The target is an SHSP domain-containing protein from Thermoprotei.

Target sequence: MFESRRRRRKDILEIIKEFEEALEREFEEIFDRFLSHYETKSMWCSDGTLEPLVEVKEEEDKYLITVDLPLANLKTLSITGKYNVVEIRCQLKKDVRLDRWVIQRQTTFREYRKAVELPEDADVSKFQVRKYENFSIIEIVVPKKFRSLHELR

Starting binder: MNFFSYLEFREIMLEELKKNGLYSDEDYFLLHLFWSAFYPYIKNEDDFNAFLSGAIDVIIKYKEKNQ

The two are predicted to dock like this:
């Protein structure tokens, strides 16, 4: 083998460290750019409202809405249904201010709010709610109104 | 992005927080907040793993600066 030299280049550990530092800078820049754009959308409102993550699953006779509400005070949960829209509101257990992050310096988050639109066959007036307080998750079960005539008995 | 279900993503995020000594509700709230901002841009498992590693590192650095 040969070697060279006084230095071939950087050793492998140094290269890995430089790569990790570049990745960290890149993610911080992505966060900065995205969060600047975010203030112009509905996800994070300047009035301290936050949209929770929601998953809607369709089953044969119902829709299941799973809502992830970390840090929520589920005793303040308010769910209303009108037409094909389910609206969820819930306060946080405490105000959260990210003023040490350059990106979110002036926003104090106080509550979750989300409107979930379901297909027209959802009977939103008959929704049922399960709270899973240990996980800060709720499930909203919305039955379907009526199936096609082919499926009626 | 649909290579995992929502609950699978959540479980992975919670486990990774625990591996890094981040046990509080505030820790998950921060990770969830970052996830809600970035999930539309994550196209595969490699993107998700890179996001998760970077976001947790940012959370750790945030907490260290505020001691």
């Amino acid at each position: 083998m040969f070697e060279s030299r006084r230095r071939r280049r950087k050793d492998i550990l140094e290269i890995i460290k430089e790569f990790e530092e570049a990745l960290e800078r890149e993610f911080e820049e992505i966060f900065d750019r995205f969060l600047s754009h975010y203030e112009t959308k509905s996800m994070w409102c300047s009035d301290g409202t936050l949209e929770p993550l929601v998953e809607v699953k369709e089953e044969e006779d119902k829709y299941l809405i799973t809502v992830d509400l970390p840090l929520a005070n589920l005793k303040t949960l308010s769910i209303t249904g009108k037409y094909n829209v389910v609206e969820i509101r819930c306060q946080l257990k405490k105000d959260v201010r990210l003023d040490r992050w350059v990106i979110q310096r002036q926003t104090t988050f106080r509550e979750y709010r989300k409107a979930v639109e379901l297909p027209e066959d959802a009977d939103v007036s008959k929704f049922q709610v399960r709270k899973y307080e240990n996980f800060s998750i709720i499930e909203i079960v919305v039955p379907k109104k009526f199936r096609s005539l082919h499926e009626l008995r | 992005m649909n290579f995992f279900s929502y609950l699978e993503f959540r479980e992975i995020m919670l486990e990774e927080l625990k591996k890094n000594g981040l046990y509080s509700d505030e820790d998950y709230f921060l990770l969830h907040l970052f996830w809600s901002a970035f999930y539309p841009y994550i196209k595969n498992e490699d993107d998700f793993n890179a996001f998760l590693s970077g976001a947790i590192d940012v959370i750790i650095k945030y907490k260290e600066k505020n001691q």

All structures and outcomes here come from computational prediction, with each effect judged by comparing modelled interfaces rather than by measurement.

## Candidate 1: positions 7 and 36

With lysine in place of both Leu7 and Ser36 in the binder, computed binding goes down. Position 7 loses its slight touch on target Ile137, and position 36 keeps target Leu53 but loses Met43. Charge may suit these nonpolar neighbours poorly, though either mutation could be responsible.

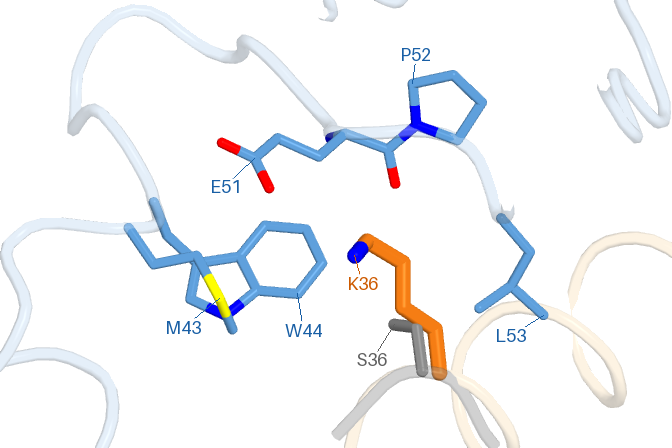
Lysine in place of Ser36 near target Met43 and Leu53, with the old side chain gray, the new one orange and target residues blue. Here and below, any dashes link polar atoms that lie close in one sampled model; only those that persist from model to model count as bonds in the text.

## Candidate 2: positions 36 and 57

Isoleucine in place of Ser36 and lysine in place of Asp57 leave predicted binding about level. Ile36 preserves the packing on target Met43 and Leu53, and Lys57 adds a salt bridge to target Glu20. Binder His32 and Trp35 lose Leu53, perhaps offsetting that addition.

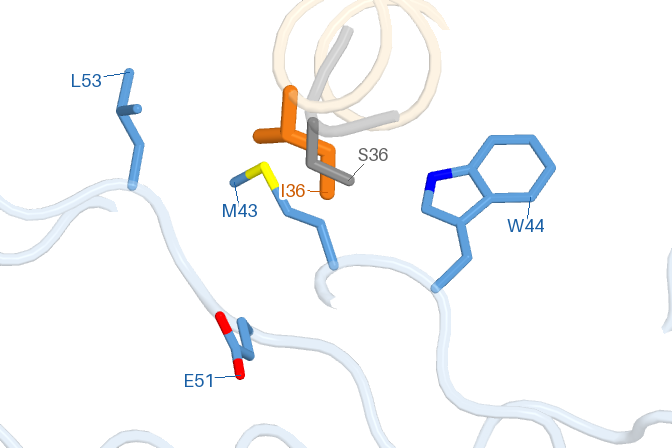
Isoleucine in place of Ser36, with target Met43, Trp44 and Leu53.

## Candidate 3: positions 5 and 26

Alanine in place of Ser5, together with methionine in place of Glu26, makes little predicted difference. Position 5 gives up only a marginal contact. In a shifted pose, position 26 trades target Leu71 and a salt bridge to Lys94 for nonpolar contact with Val96, Leu98 and Trp101, apparently an even exchange.

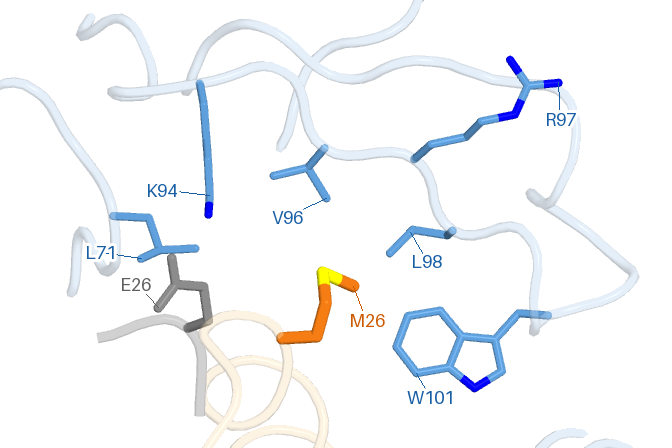
Methionine in place of Glu26, with target Lys94, Val96, Leu98 and Trp101.

## Candidate 4: positions 32 and 41

Tyrosine in place of His32 and phenylalanine in place of Tyr41 give a better predicted binder. Tyr32 retains target Leu53, Asp68 and Pro70, adds Met43 and Tyr112, and hydrogen-bonds to the backbone of Leu53 and Asp68. Phe41 meets target Phe34 and Tyr38, where Tyr41 has no stable contact. Both plausibly help, and this candidate becomes the parent.

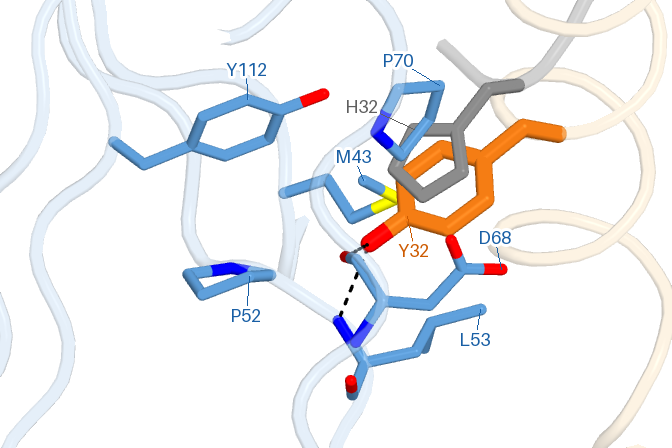
Tyrosine in place of His32, with target Met43, Leu53, Asp68, Pro70 and Tyr112.

## Candidate 5: positions 29 and 57

Alanine in place of Phe29, with glutamate in place of Asp57, brings a large predicted loss. The phenyl ring lies against target Leu50, Pro70, Leu71, Leu92 and Val96; alanine reaches only Leu71, and the pose moves. Emptying that hydrophobic site is the likelier cause, since position 57 sits near a like charge both before and after.

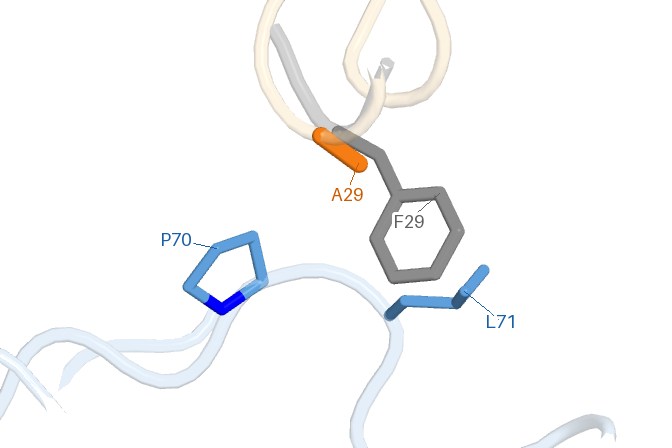
Alanine in place of Phe29 by target Pro70 and Leu71, with the old binder overlaid on the new pose.

## Candidate 6: positions 32 and 34

With glutamine in place of Tyr32 and leucine in place of Phe34, the design is expected to be a weaker binder. Gln32 hydrogen-bonds to target Asp68 but loses Met43, Tyr112 and both bonds to the target backbone. Position 34 moves from target Phe31 to Trp101. Either missing ring could matter.

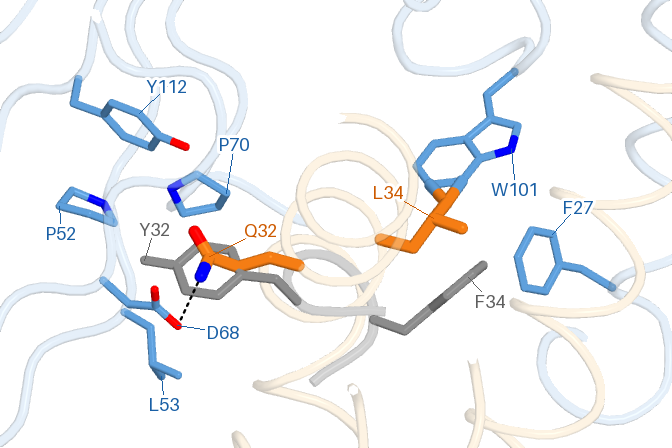
Glutamine in place of Tyr32 and leucine in place of Phe34, with target Leu53, Asp68, Pro70 and Trp101.

## Candidate 7: positions 6 and 38

Computed binding hardly moves with asparagine in place of Tyr6 and methionine in place of Phe38. Asn6 keeps only packing on target Glu55, losing Leu53 and the hydrogen bonds to Glu55 and Asp68. Met38 just grazes target Phe34, whereas the ring also covers Ile12, Ile15 and Phe19. These losses leave the neutral result unexplained.

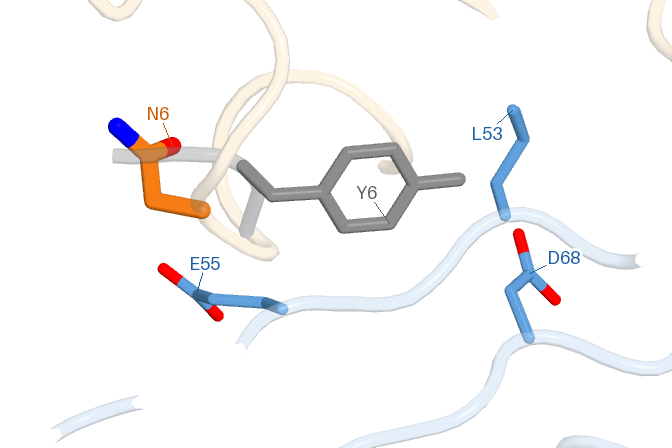
Asparagine in place of Tyr6, with target Leu53, Glu55 and Asp68.

## Candidate 8: position 5

Threonine in place of Ser5 yields a predicted gain. Both residues, in the loop before the binder's first helix, only brush target Glu55, so the contacts offer no explanation. Thr5 joins Tyr32 and Phe41 in the new parent.

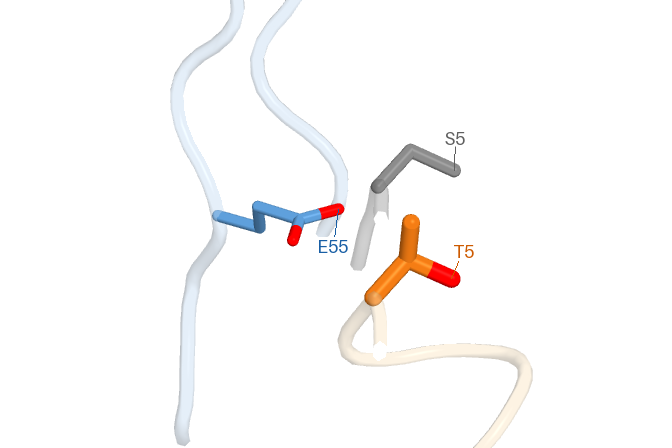
Threonine in place of Ser5 beside target Glu55.

## Candidate 9: positions 6 and 41

Arginine in place of Tyr6 and tyrosine in place of Phe41 make a much poorer predicted binder. Arg6 keeps the backbone hydrogen bond to target Glu55 and forms a salt bridge with Asp68, but no longer packs against that residue. Tyr41 loses target Phe34. Charge pairing may be a poor substitute for the ring, although the two effects cannot be separated.

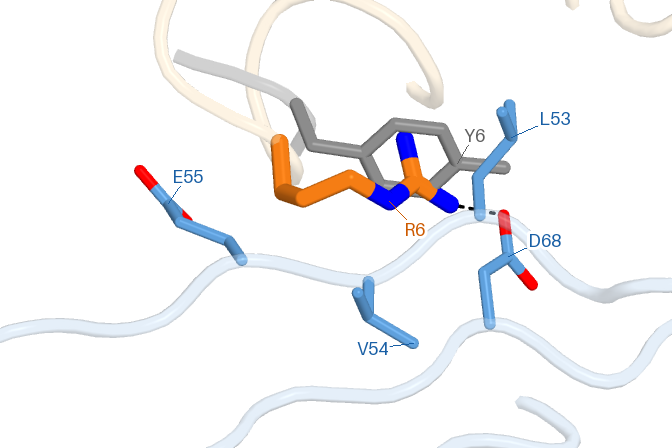
Arginine in place of Tyr6 near target Leu53, Glu55 and Asp68, with the old binder overlaid on the new pose.

## Candidate 10: position 33

Lysine in place of Leu33 lowers computed binding. Leucine contacts target Trp44 and Leu50; lysine keeps only Trp44. The pose shifts, and binder Ser36 loses its hydrogen bond to Trp44. This hydrophobic patch probably accommodates a charge badly.

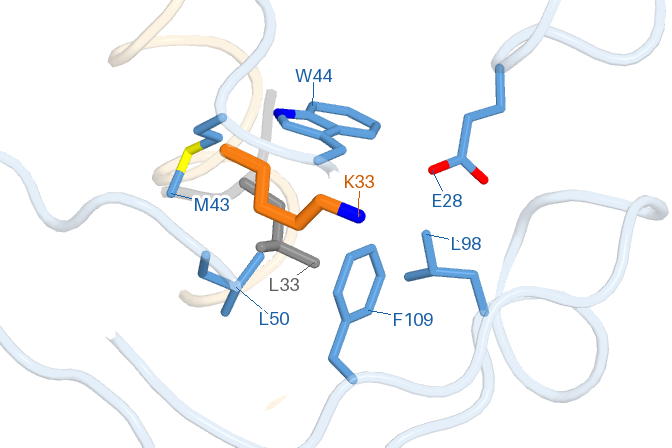
Lysine in place of Leu33, with target Met43, Trp44 and Leu50.

## Candidate 11: positions 6 and 33

Combining arginine in place of Tyr6 with lysine in place of Leu33 sends computed binding sharply down. In an altered pose, Arg6 again pairs with target Asp68 but loses Leu53 and the backbone bond to Glu55. Lys33 exchanges target Leu50 for Met43. The drop exceeds that of Lys33 alone, suggesting that Arg6 adds its own cost.

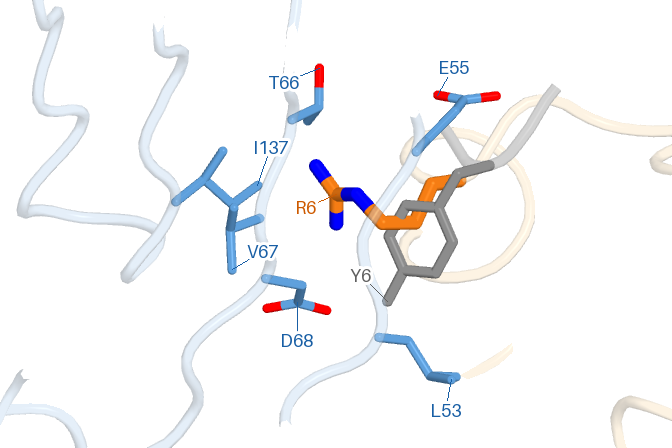
Arginine in place of Tyr6, with target Leu53, Glu55 and Asp68.

## Candidate 12: positions 29 and 36

Valine in place of both Phe29 and Ser36 produces a predicted loss. The binder repositions, with Val29 holding target Leu50 and Val96 but missing Pro70, Leu71 and Leu92. Val36 keeps its packing but cannot hydrogen-bond to target Trp44. Since isoleucine appears tolerated at 36, the underfilled site at 29 is the stronger suspect.

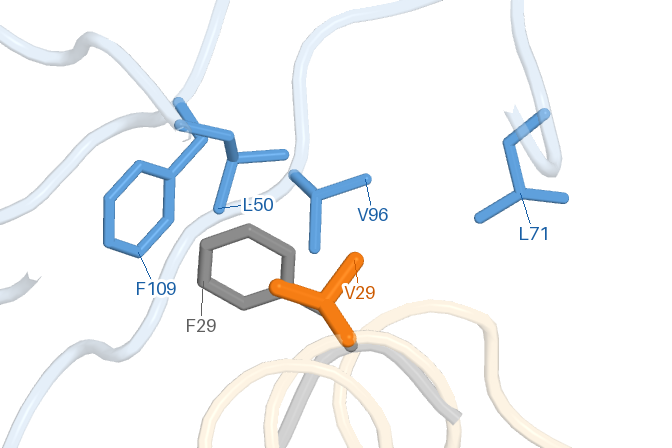
Valine in place of Phe29 near target Leu50, Leu71 and Val96, with the old binder overlaid on the new pose.

## Candidate 13: position 10

Valine in place of Arg10 is roughly neutral for predicted binding. The salt bridge to target Asp68 and hydrogen bond to the Phe135 backbone disappear, while packing on Ile137 remains. Those polar links seem dispensable, perhaps because binder Tyr6 picks up target Thr66 and Ile137. The parent keeps arginine.

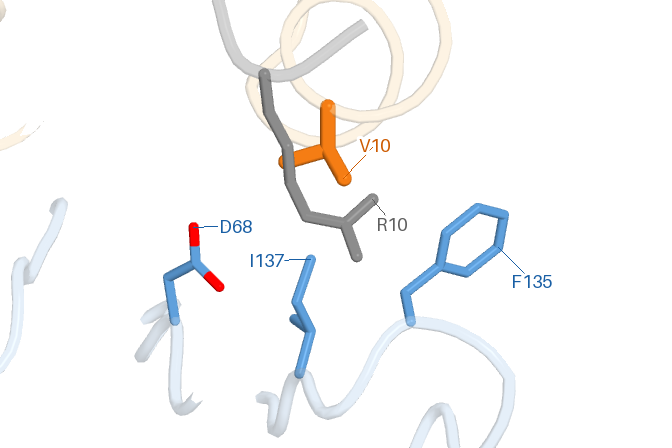
Valine in place of Arg10, with target Asp68, Phe135 and Ile137.

## Candidate 14: positions 41 and 62

With leucine in place of Phe41 and aspartate in place of Tyr62, computed binding goes up. Position 41 moves from target Phe34 to Ile15 and Tyr38. Position 62 leaves target Trp101 for Arg100, a complementary charge, though no salt bridge appears. The pose shifts, bringing binder Ala37 against target Phe19 and into a backbone hydrogen bond with Thr40. The gain may reflect this reseating, and both mutations pass into the parent.

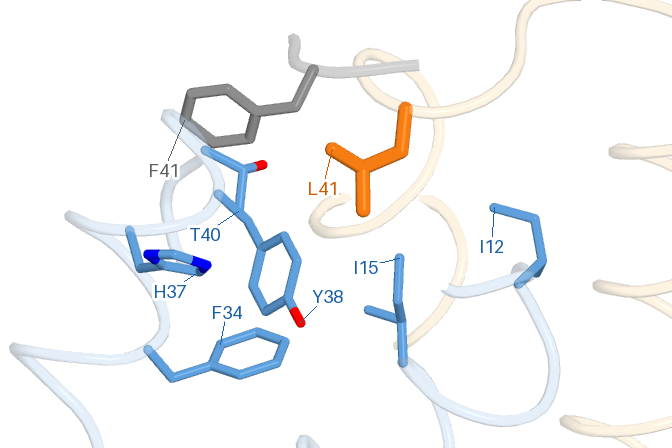
Leucine in place of Phe41, with target Ile15, Phe34 and Tyr38.

## Candidate 15: position 6

Asparagine in place of Tyr6, now alone, is expected to give a far weaker binder. Asn6 hydrogen-bonds to target Val54 and Glu55 but loses Leu53 and Asp68. The ring appears important in this parent; the neutral result in candidate 7 suggests that its value depends on the pose or accompanying mutations.

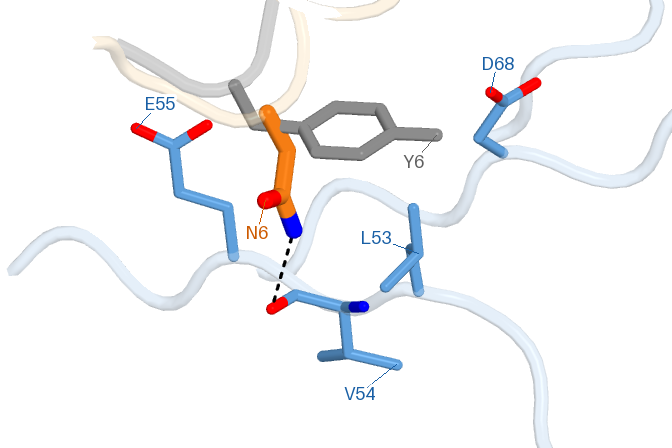
Asparagine in place of Tyr6, with target Leu53, Val54, Glu55 and Asp68.

## Candidate 16: positions 34 and 65

A large predicted loss follows from alanine in place of Phe34 and isoleucine in place of Lys65. Ala34 retains target Trp101 but loses Phe19, and the pose changes. Ile65 removes a like charge near target Arg100 without making a lasting contact. That relief should help, so the lost aromatic packing is the more plausible cause.

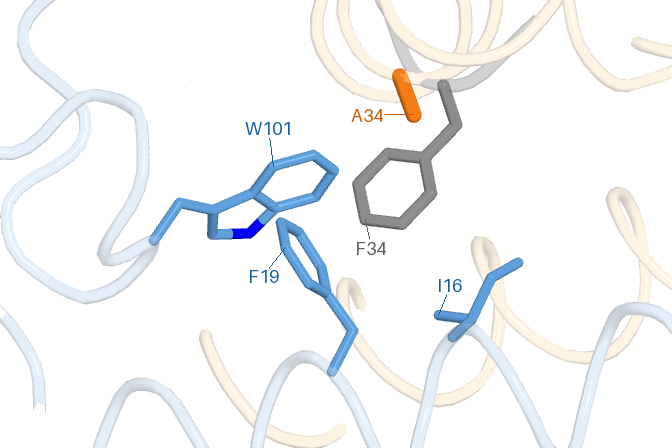
Alanine in place of Phe34, with target Ile16, Phe19 and Trp101.

## Candidate 17: position 7

Valine in place of Leu7 makes a much poorer predicted binder. Light contacts with target Thr66 and Ile137 vanish, as does binder Tyr6's hydrogen bond to target Asp68. Leucine may help position its neighbour, and valine favours helices less, but the contacts only partly explain so large a drop.

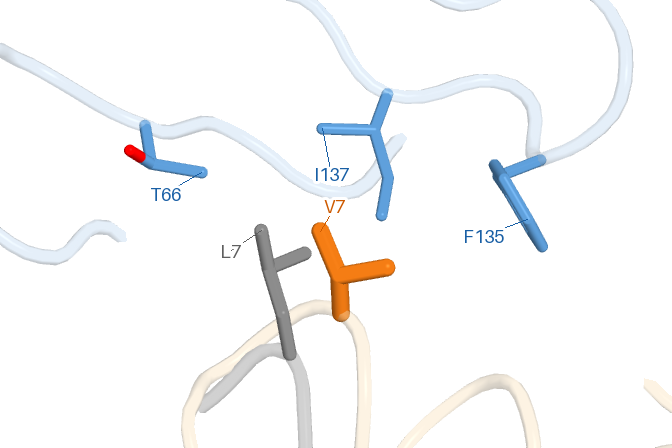
Valine in place of Leu7, with target Thr66, Phe135 and Ile137.

## Candidate 18: position 36

Computed binding falls with aspartate in place of Ser36. Asp36 keeps target Met43 and Leu53 and adds a hydrogen bond to the Met43 backbone, but binder Ala37 loses target Phe19 and Thr40. Burying a charge here may cost more than the bond returns.

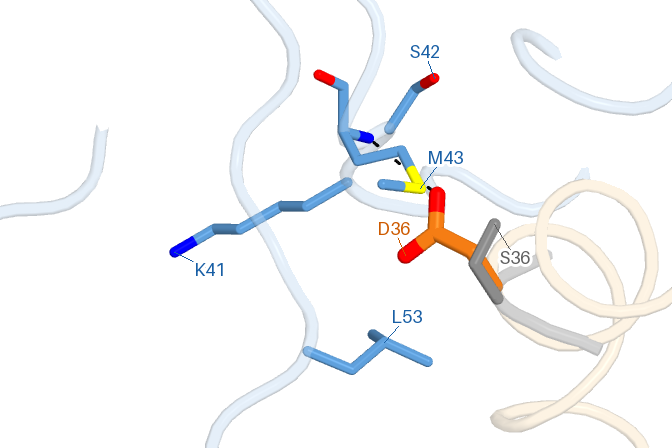
Aspartate in place of Ser36, with target Lys41, Met43 and Leu53.

## The final design

Candidate 14 is the best design, a far better predicted binder than the start, with a confidently modelled interface. It carries Thr5, Tyr32, Leu41 and Asp62.

Final binder: MNFFTYLEFREIMLEELKKNGLYSDEDYFLLYLFWSAFYPLIKNEDDFNAFLSGAIDVIIKDKEKNQ

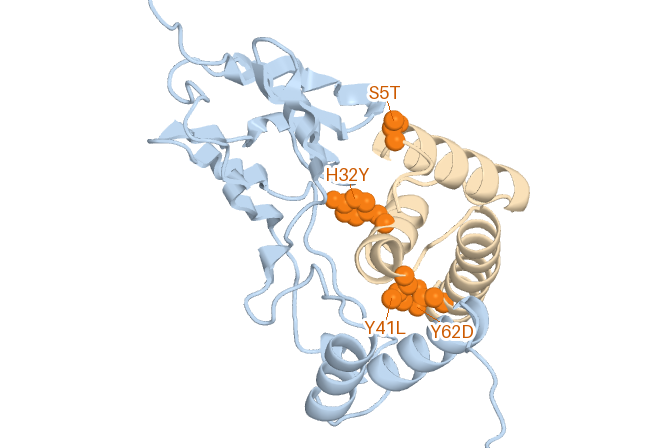
The final complex, with the target pale blue, the binder pale orange and side chains that differ from the start as orange spheres.

## What the target wants

The predictions favor a largely hydrophobic second helix on the binder. Position 29 suits a large ring against target Leu50, Pro70, Leu71 and Val96, and position 32 a tyrosine that packs while bonding to the backbone of target Leu53 and Asp68. Leucine suits 33, beside target Trp44, and phenylalanine suits 34, against target Phe19 and Trp101. The support for 29, 32 and 34 comes from paired mutations, as does that for Leu41 with Asp62.

In the binder's first helix, the predictions favor Tyr6 across target Leu53, Glu55 and Asp68, with Leu7 beside it and Thr5 just before. Positions 10 and 26 appear more tolerant. Avoid shrinking the aromatic anchors or Leu7, and avoid charge at 6, 33 and 36: against this target, a new salt bridge or hydrogen bond alone does not reliably improve predicted binding.